User: The target is the Gll3466 protein.

Target sequence: MASPDENKAVVRRFYEEAYNQKREAVLDEIISPDYLDKGHNPPGQGIEGARQDLKGILAAFEPVHFAIEQLIAEGDTVAVRWTGSGVQVGEFGGMPATGQPVEFSGMSFYRLADGKLVETRNAVNL

Starting minibinder: MTEKEIIKKIFLKVYKKNKGKIKNPEDIKKVLEEFMKEALKYSSKPEFKKLAEQYMIKAQLFLRYQ

The two are predicted to dock like this:
């Protein structure tokens, strides 16, 4: 069973490597085939679900950056407080590009099993 | 009240009217479209429109993660 520190490292790779460094292949290493993004409506599922979310964000925003403001772990769970920023250069969710700089923030809970993300829930600040 | 506070208030009114009816991405799109329509009814100023457009990204992410 992975330690909380090992679980935090996996979650850090999700933000820093997959999103900030645009390394899509990392998802194959850190996302479980059983992955469920319960905070998404409809829920994202599997590695393909995570891949589509990543691709959507990267296509819509350039530049884009996610800062980890706080990262804590207990048991199989990691909690993150994050800030995202960028410029909307592409369509997102069927809504046209605005060309505007954006900043958004939120909190996410990840459950891990065997060093892989198996579940995510998110809350985004208004 | 600032323009940003007004924009947030407009979004929350639209959201509350549609709460419980948002099941899929198309529903999210419709809520965002209604939000923009209401914002533009409130003010036609270009700077107000830009603020509403910036807020729309936060609003979309909020709706996606319910």
């Amino acid at each position: 069973m992975a330690s909380p520190d090992e679980n935090k490292a996996v979650v850090r790779r999700f933000y820093e490597e997959a999103y900030n460094q645009k390394r899509e292949a990392v998802l194959d290493e850190i996302i479980s085939p059983d992955y469920l993004d319960k905070g998404h409506n409809p829920p994202g599922q599997g590695i393909e679900g995570a891949r589509q979310d990543l691709k959507g964000i990267l296509a819509a925003f350039e530049p884009v950056h996610f800062a980890i403001e706080q990262l804590i772990a207990e048991g199989d769970t990691v909690a993150v407080r994050w800030t995202g920023s960028g410029v909307q250069v592409g369509e997102f969710g069927g809504m046209p590009a605005t060309g505007q700089p954006v900043e958004f923030s939120g909190m996410s809970f990840y459950r891990l099993a065997d060093g892989k993300l198996v579940e995510t829930r998110n809350a985004v600040n208004l | 009240m600032t323009e940003k506070e007004i924009i947030k208030k407009i979004f929350l009114k639209v959201y509350k009217k549609n709460k419980g009816k948002i099941k899929n991405p198309e529903d999210i799109k419709k809520v965002l479209e209604e939000f923009m329509k209401e914002a533009l009814k409130y003010s036609s100023k270009p700077e107000f429109k830009k603020l509403a457009e910036q807020y729309m990204i936060k609003a979309q992410l909020f709706l996606r993660y319910q």

Every structure and binding outcome discussed here is computed rather than measured.

How does the binder mutant L32N+Y65R fare?

Model: It is a poorer predicted binder than the starting design. Leu32, in the binder's second helix, rests against target Met95, whereas Asn32 only grazes Gly93. Near the binder's C-terminus, Arg65 keeps the tyrosine's contacts with target Gly39 and Asn122 but loses His40 and Val124. Both mutations give up nonpolar packing, so either could be responsible.

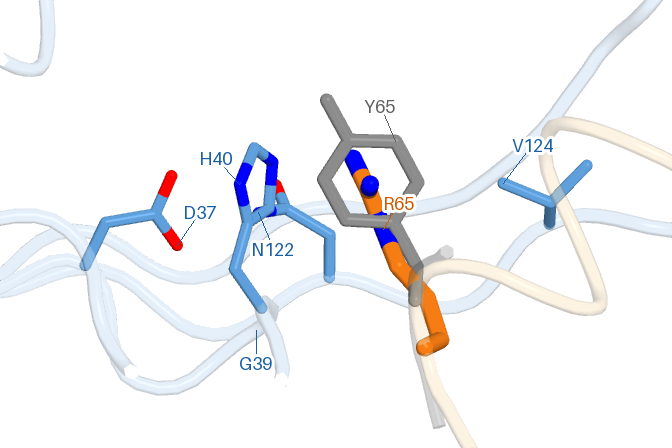
Y65R near target Gly39, His40, Asn122 and Val124, with the old side chain gray, the new one orange and target residues blue. Only one of the repeated predictions is pictured each time, with dashes for its possible hydrogen bonds; the description keeps to bonds found in a majority of the models.

User: What about F62L+R64F, in the third helix?

Model: This mutant is predicted to bind far worse. Leu62 adds target Val124 to its Leu126 contact, and Phe64 gains His40 while keeping the backbone hydrogen bond to Asn41. However, binder Gln60 loses its hydrogen bonds to the backbone of target Phe92 and Gly93, and binder Leu61 leaves Val124. The helix may sit less well overall.

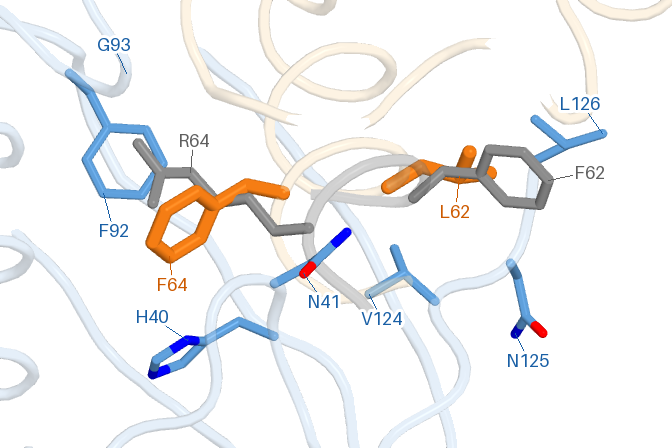
F62L+R64F beside target His40, Asn41, Phe92, Val124 and Leu126.

User: What does Q60M do?

Model: Predicted binding is about the same. Methionine cannot make the glutamine's hydrogen bonds to target Phe92 and Gly93, but it lies against both residues, suggesting that those bonds are dispensable. The starting sequence remains the working design.

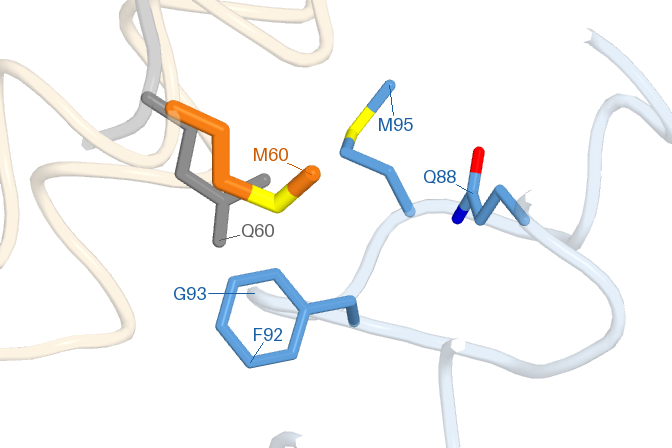
Q60M among target Gln88, Phe92, Gly93 and Met95.

User: And L61V, one position along?

Model: The calculation finds little difference. Binder Leu61 meets a hydrophobic patch of target Phe92, Phe104 and Val124. The shorter valine no longer reaches Phe92 but keeps the others, which appears to be enough.

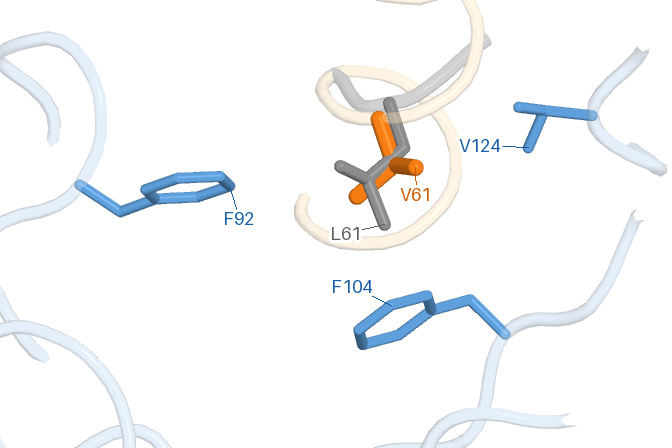
L61V facing target Phe92, Phe104 and Val124.

User: How does E33N+L61Y compare?

Model: It is inferior by the score. Tyr61 retains the leucine's partners and also reaches target Trp82, while Asn33, in the second helix, nearly loses the glutamate's contact with target Met95. The cost could come from that loss or from placing a hydroxyl among nonpolar groups.

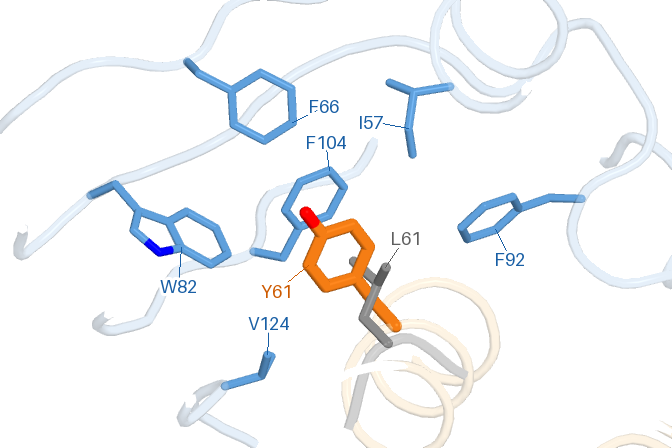
L61Y with target Trp82, Phe92, Phe104 and Val124.

User: What happens with K21N?

Model: The mutant is predicted to bind more tightly, and it becomes the working design. Position 21 lies in the loop between the binder's first two helices, where neither lysine nor asparagine makes lasting contact with the target. The contacts do not explain the gain.

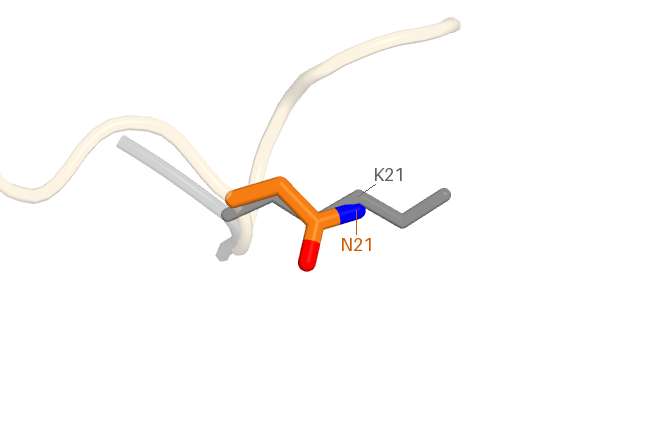
K21N in the binder, with no target residue near enough to draw.

User: And L63K+R64N?

Model: The calculation strongly disfavors it. In the working design, Leu63 brushes target Asn41, while Arg64 bonds to that residue backbone to backbone and leans on target Phe92. The mutant cannot be placed reliably, so its contacts are unknown. Asparagine suits helices poorly and might unsettle the end of the third, but the lysine could also matter.

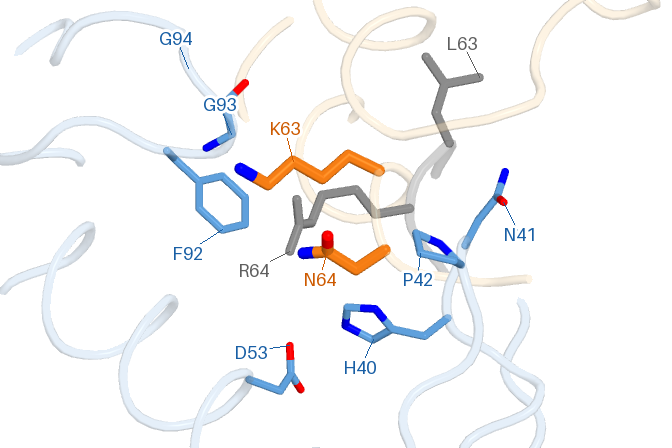
L63K+R64N laid onto the working design's pose, near target His40, Asn41 and Phe92.

User: What comes of E53L+Q60A?

Model: This is a better predicted binder, and both third-helix mutations are carried forward. Leu53 lies against target Gln100, giving up the glutamate's hydrogen bond there and its contact with Thr98. Binder Gln54 now bonds to Gln100 and touches target Pro101. Ala60 loses the glutamine's hydrogen bonds but still meets target Phe92, and binder Leu32 gains target Gly93. A smaller residue at 60 may let that target loop settle closer, though this pair cannot assign the credit.

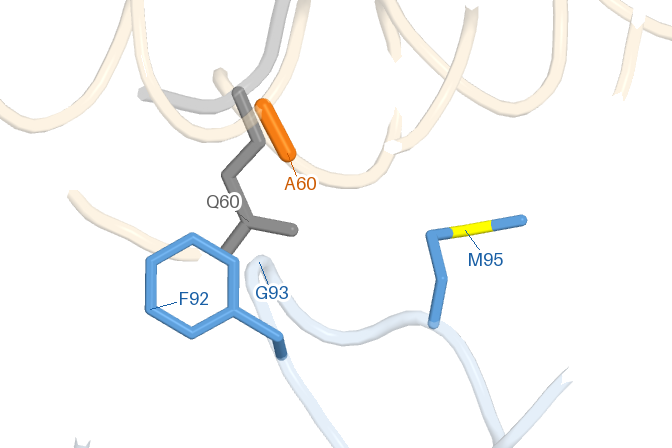
Q60A beside target Phe92, Gly93 and Met95.

User: How about L61D?

Model: It is predicted to bind far more weakly. Binder Leu61 sits against target Phe92 and Phe104, whereas with aspartate no dependable bound arrangement emerges. The likely reason is the cost of stripping water from a charged group and burying it among aromatic rings.

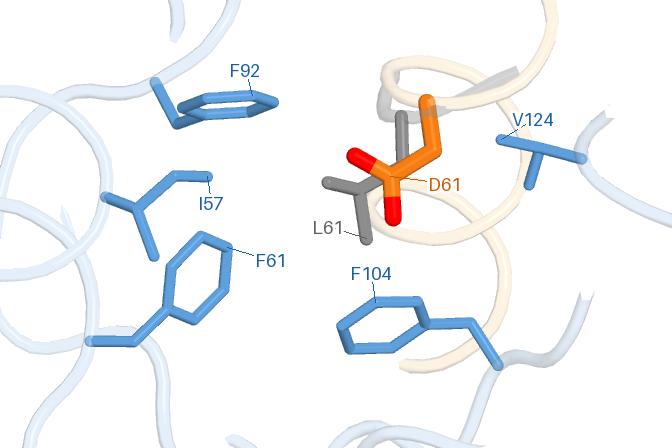
L61D superimposed on the working design's pose, with target Phe61, Phe92 and Phe104.

User: What is the result for K50S+M56L?

Model: The pair is disfavored by the calculation. In the third helix, Ser50 forms a hydrogen bond to target Gln100, which the lysine hardly reaches, but binder Gln54 loses its own bond to Gln100 and its contact with Pro101. Leu56 touches target Met95 as the methionine does. The exchange of hydrogen bonds may be unprofitable, or the branched leucine may fit less well.

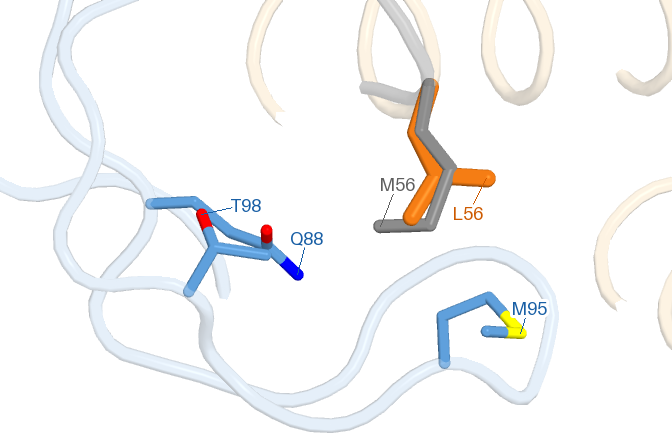
M56L near target Gln88, Met95 and Thr98.

User: And Q54R+F62Y?

Model: It is roughly level by the score, so the working design stands. Arg54 reproduces the glutamine's hydrogen bond to target Gln100 and its contact with Pro101. Tyr62, like the phenylalanine, covers target Val124 and Leu126. Each replacement seems to do the same job as the original.

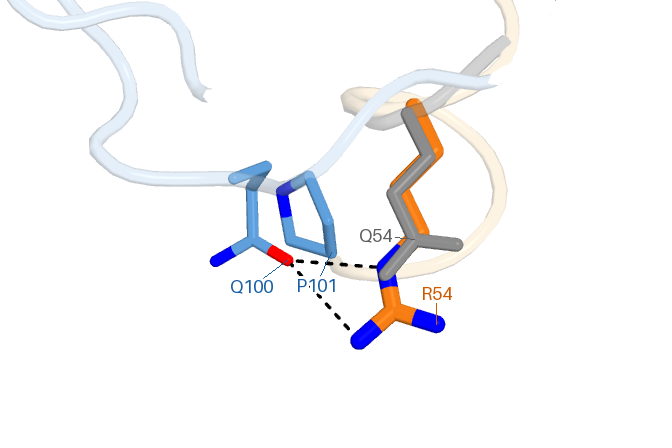
Q54R alongside target Gln100 and Pro101.

User: Where does L61I come out?

Model: Predicted binding hardly changes. Isoleucine touches target Phe92 and Phe104 just as leucine does. Together with the valine result, this suggests that the patch tolerates differently shaped aliphatic side chains.

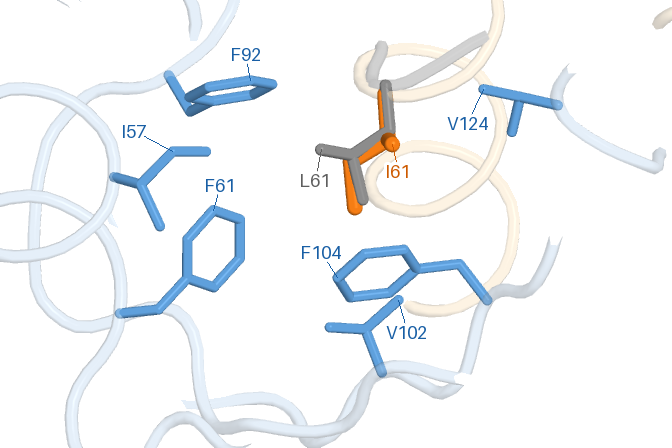
L61I with target Phe61, Phe92, Phe104 and Val124.

User: What does K29F+L32F give?

Model: It gives a much poorer predicted binder. From the second helix, Lys29 normally meets target Gly94, and Leu32 meets Gly93 and Met95. The mutant has no trustworthy placement on the target. The rings may be too bulky for such a close approach to the loop, although neither is tested alone.

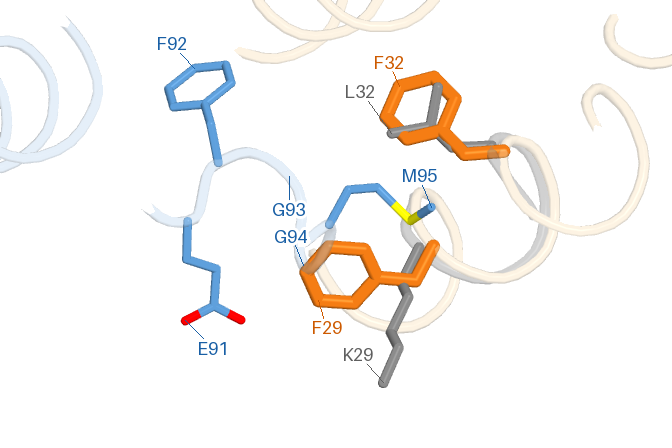
K29F+L32F overlaid on the working design's pose, by target Gly93, Gly94 and Met95.

User: How does K41A+L61W fare?

Model: The calculation favors it, and it becomes the working design. Trp61 keeps the leucine's contacts with target Phe92 and Phe104 and extends to target Ile57, Phe61 and Phe66. Binder position 41, in the second helix, has no persistent target contact before or after. Fuller occupation of the hydrophobic pocket by the broad indole ring is the likelier explanation, but alanine, which favors helices, could contribute.

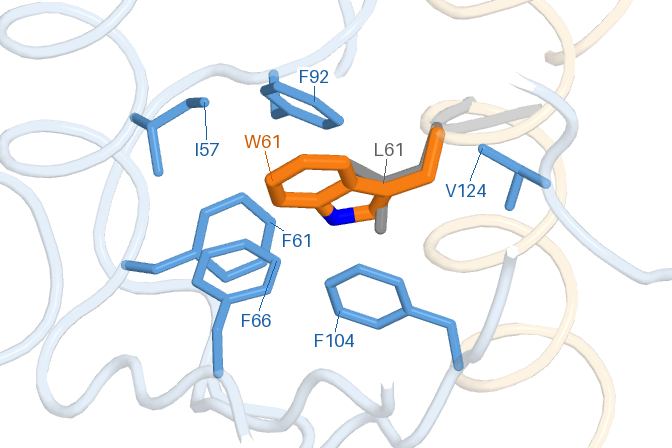
L61W among target Ile57, Phe61, Phe66, Phe92 and Phe104.

User: What about F11I+Y65Q?

Model: This mutant is predicted to bind worse. Ile11, in the first helix, preserves the contact with target Leu126, though binder Lys8 loses it. In the working design, Tyr65 rests on target His40 and hydrogen-bonds to target Asp53. Gln65 instead bonds to Asn122 and touches Gly39 and Val124. Those new partners apparently fail to offset the loss of one or both aromatic rings.

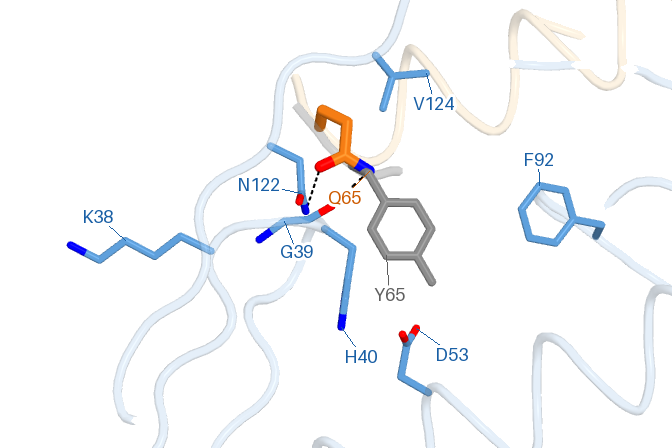
Y65Q near target Gly39, His40, Asp53, Asn122 and Val124.

User: And K50R+Q54N?

Model: The calculation has no clear preference, and the pair is not kept. Arg50, like the lysine, only skims target Gln100. Asn54 trades the glutamine's hydrogen bond to Gln100 for one to the backbone of target Pro101, which may be an even exchange.

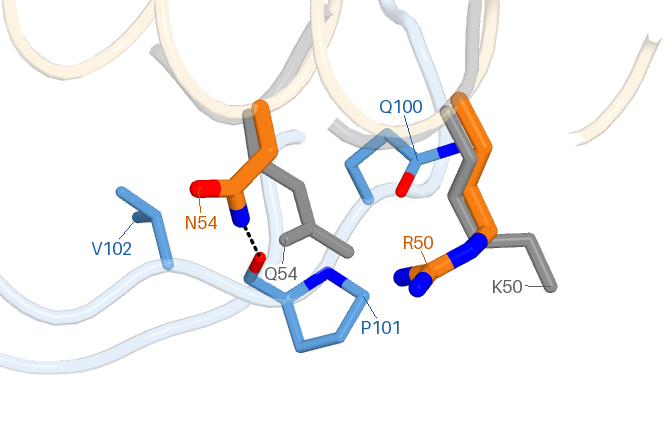
K50R+Q54N beside target Gln100, Pro101 and Val102.

User: What happens with the reversion L53E?

Model: It is predicted to bind about equally well, and Leu53 stays. The glutamate regains target Thr98 and its hydrogen bond to Gln100, while binder Gln54 loses its bond there. Since leucine offers no clear advantage here, Q60A probably drives the earlier gain from E53L+Q60A, although the background now includes Ala41 and Trp61.

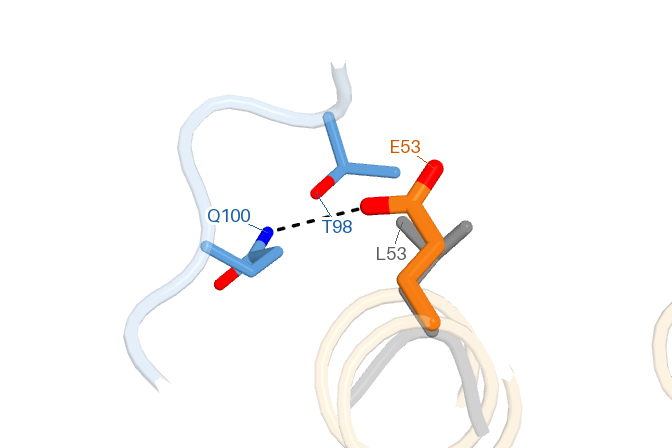
L53E next to target Thr98 and Gln100.

User: How does K29M+L53K compare?

Model: It is far inferior by the score. Met29 maintains the contact with target Gly94, but Lys53 loses Gln100 and finds no stable partner. Binder Leu32 and Glu33 also part from target Gly93 and Met95, and binder Gln54 from target Pro101. Position 53 accepts glutamate or leucine, so a positive charge may be unwelcome there, but Met29 could share the blame.

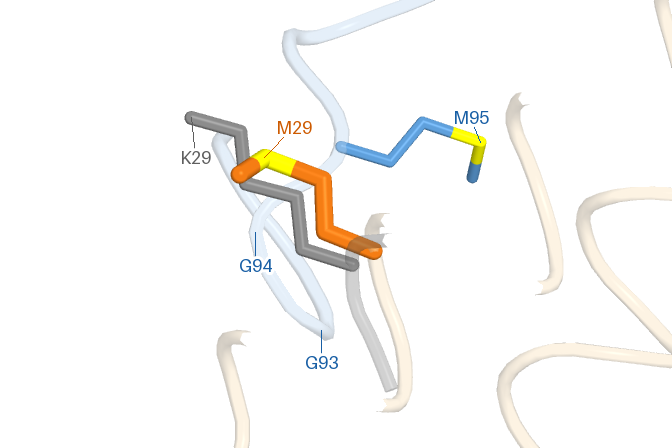
K29M by target Gly93, Gly94 and Met95.

User: What does Q54L+A60V do?

Model: The mutant is predicted to bind much more weakly. Leu54 still touches target Gln100 but cannot hydrogen-bond to it and loses Pro101. Val60 adds target Met95 to its Phe92 contact, yet binder Lys29, Leu32 and Glu33 lose target Gly94, Gly93 and Met95, respectively. The longer glutamine and methionine both fit at 60, so any harm from valine probably reflects its branching near the backbone. The missing polar group at 54 may matter too.

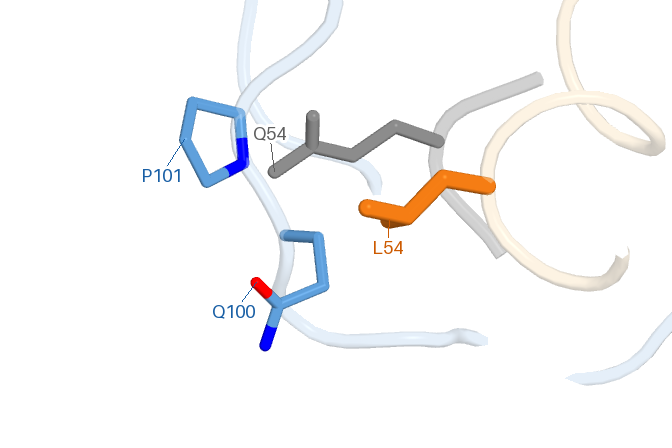
Q54L alongside target Gln100 and Pro101.

User: Which design is best overall?

Model: The working design, carrying K21N+K41A+E53L+Q60A+L61W, is a far better predicted binder than the start.

Final sequence: MTEKEIIKKIFLKVYKKNKGNIKNPEDIKKVLEEFMKEALAYSSKPEFKKLALQYMIKAAWFLRYQ

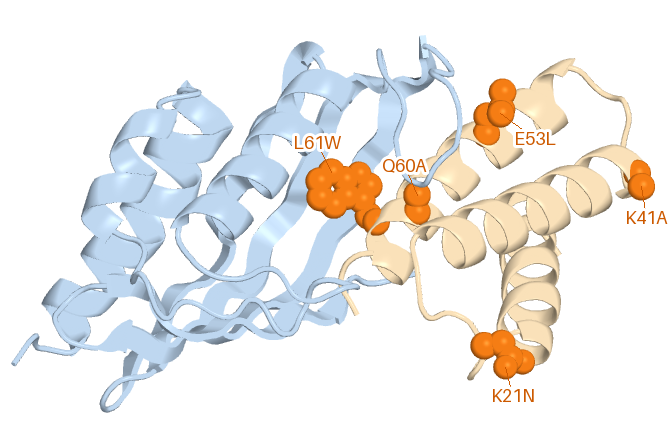
The final complex, with the target pale blue, the binder pale orange and the side chains that differ from the start as orange spheres.

User: What does this target want from a binder?

Model: The predictions favor a helix that presents nonpolar side chains to the pocket around target Phe61, Phe92 and Phe104. Binder Ile57 and position 61 form this core. Leucine, isoleucine and valine perform similarly at 61, and the best design uses tryptophan. Beside it, a small Ala60 appears to suit the target loop from Phe92 to Met95, which binder Lys29, Leu32, Glu33 and Met56 also touch.

At one edge, the calculation seems to prefer a hydrogen-bonding side chain at binder position 54, facing target Gln100 and Pro101, with leucine or glutamate at 53. At the other, binder Arg64 forms a salt bridge with target Asp53 and a backbone bond to Asn41, while binder Tyr65 hydrogen-bonds to the same aspartate. The binder's aromatic residues at 11 and 62 cover target Leu126.

The clearest thing to avoid is aspartate at binder position 61. The predictions also disfavor replacing Leu32, Arg64 or Tyr65, and introducing lysine at 53, leucine at 54, valine at 60, or phenylalanine or methionine at 29. Those warnings are less certain, because each comes from paired mutations.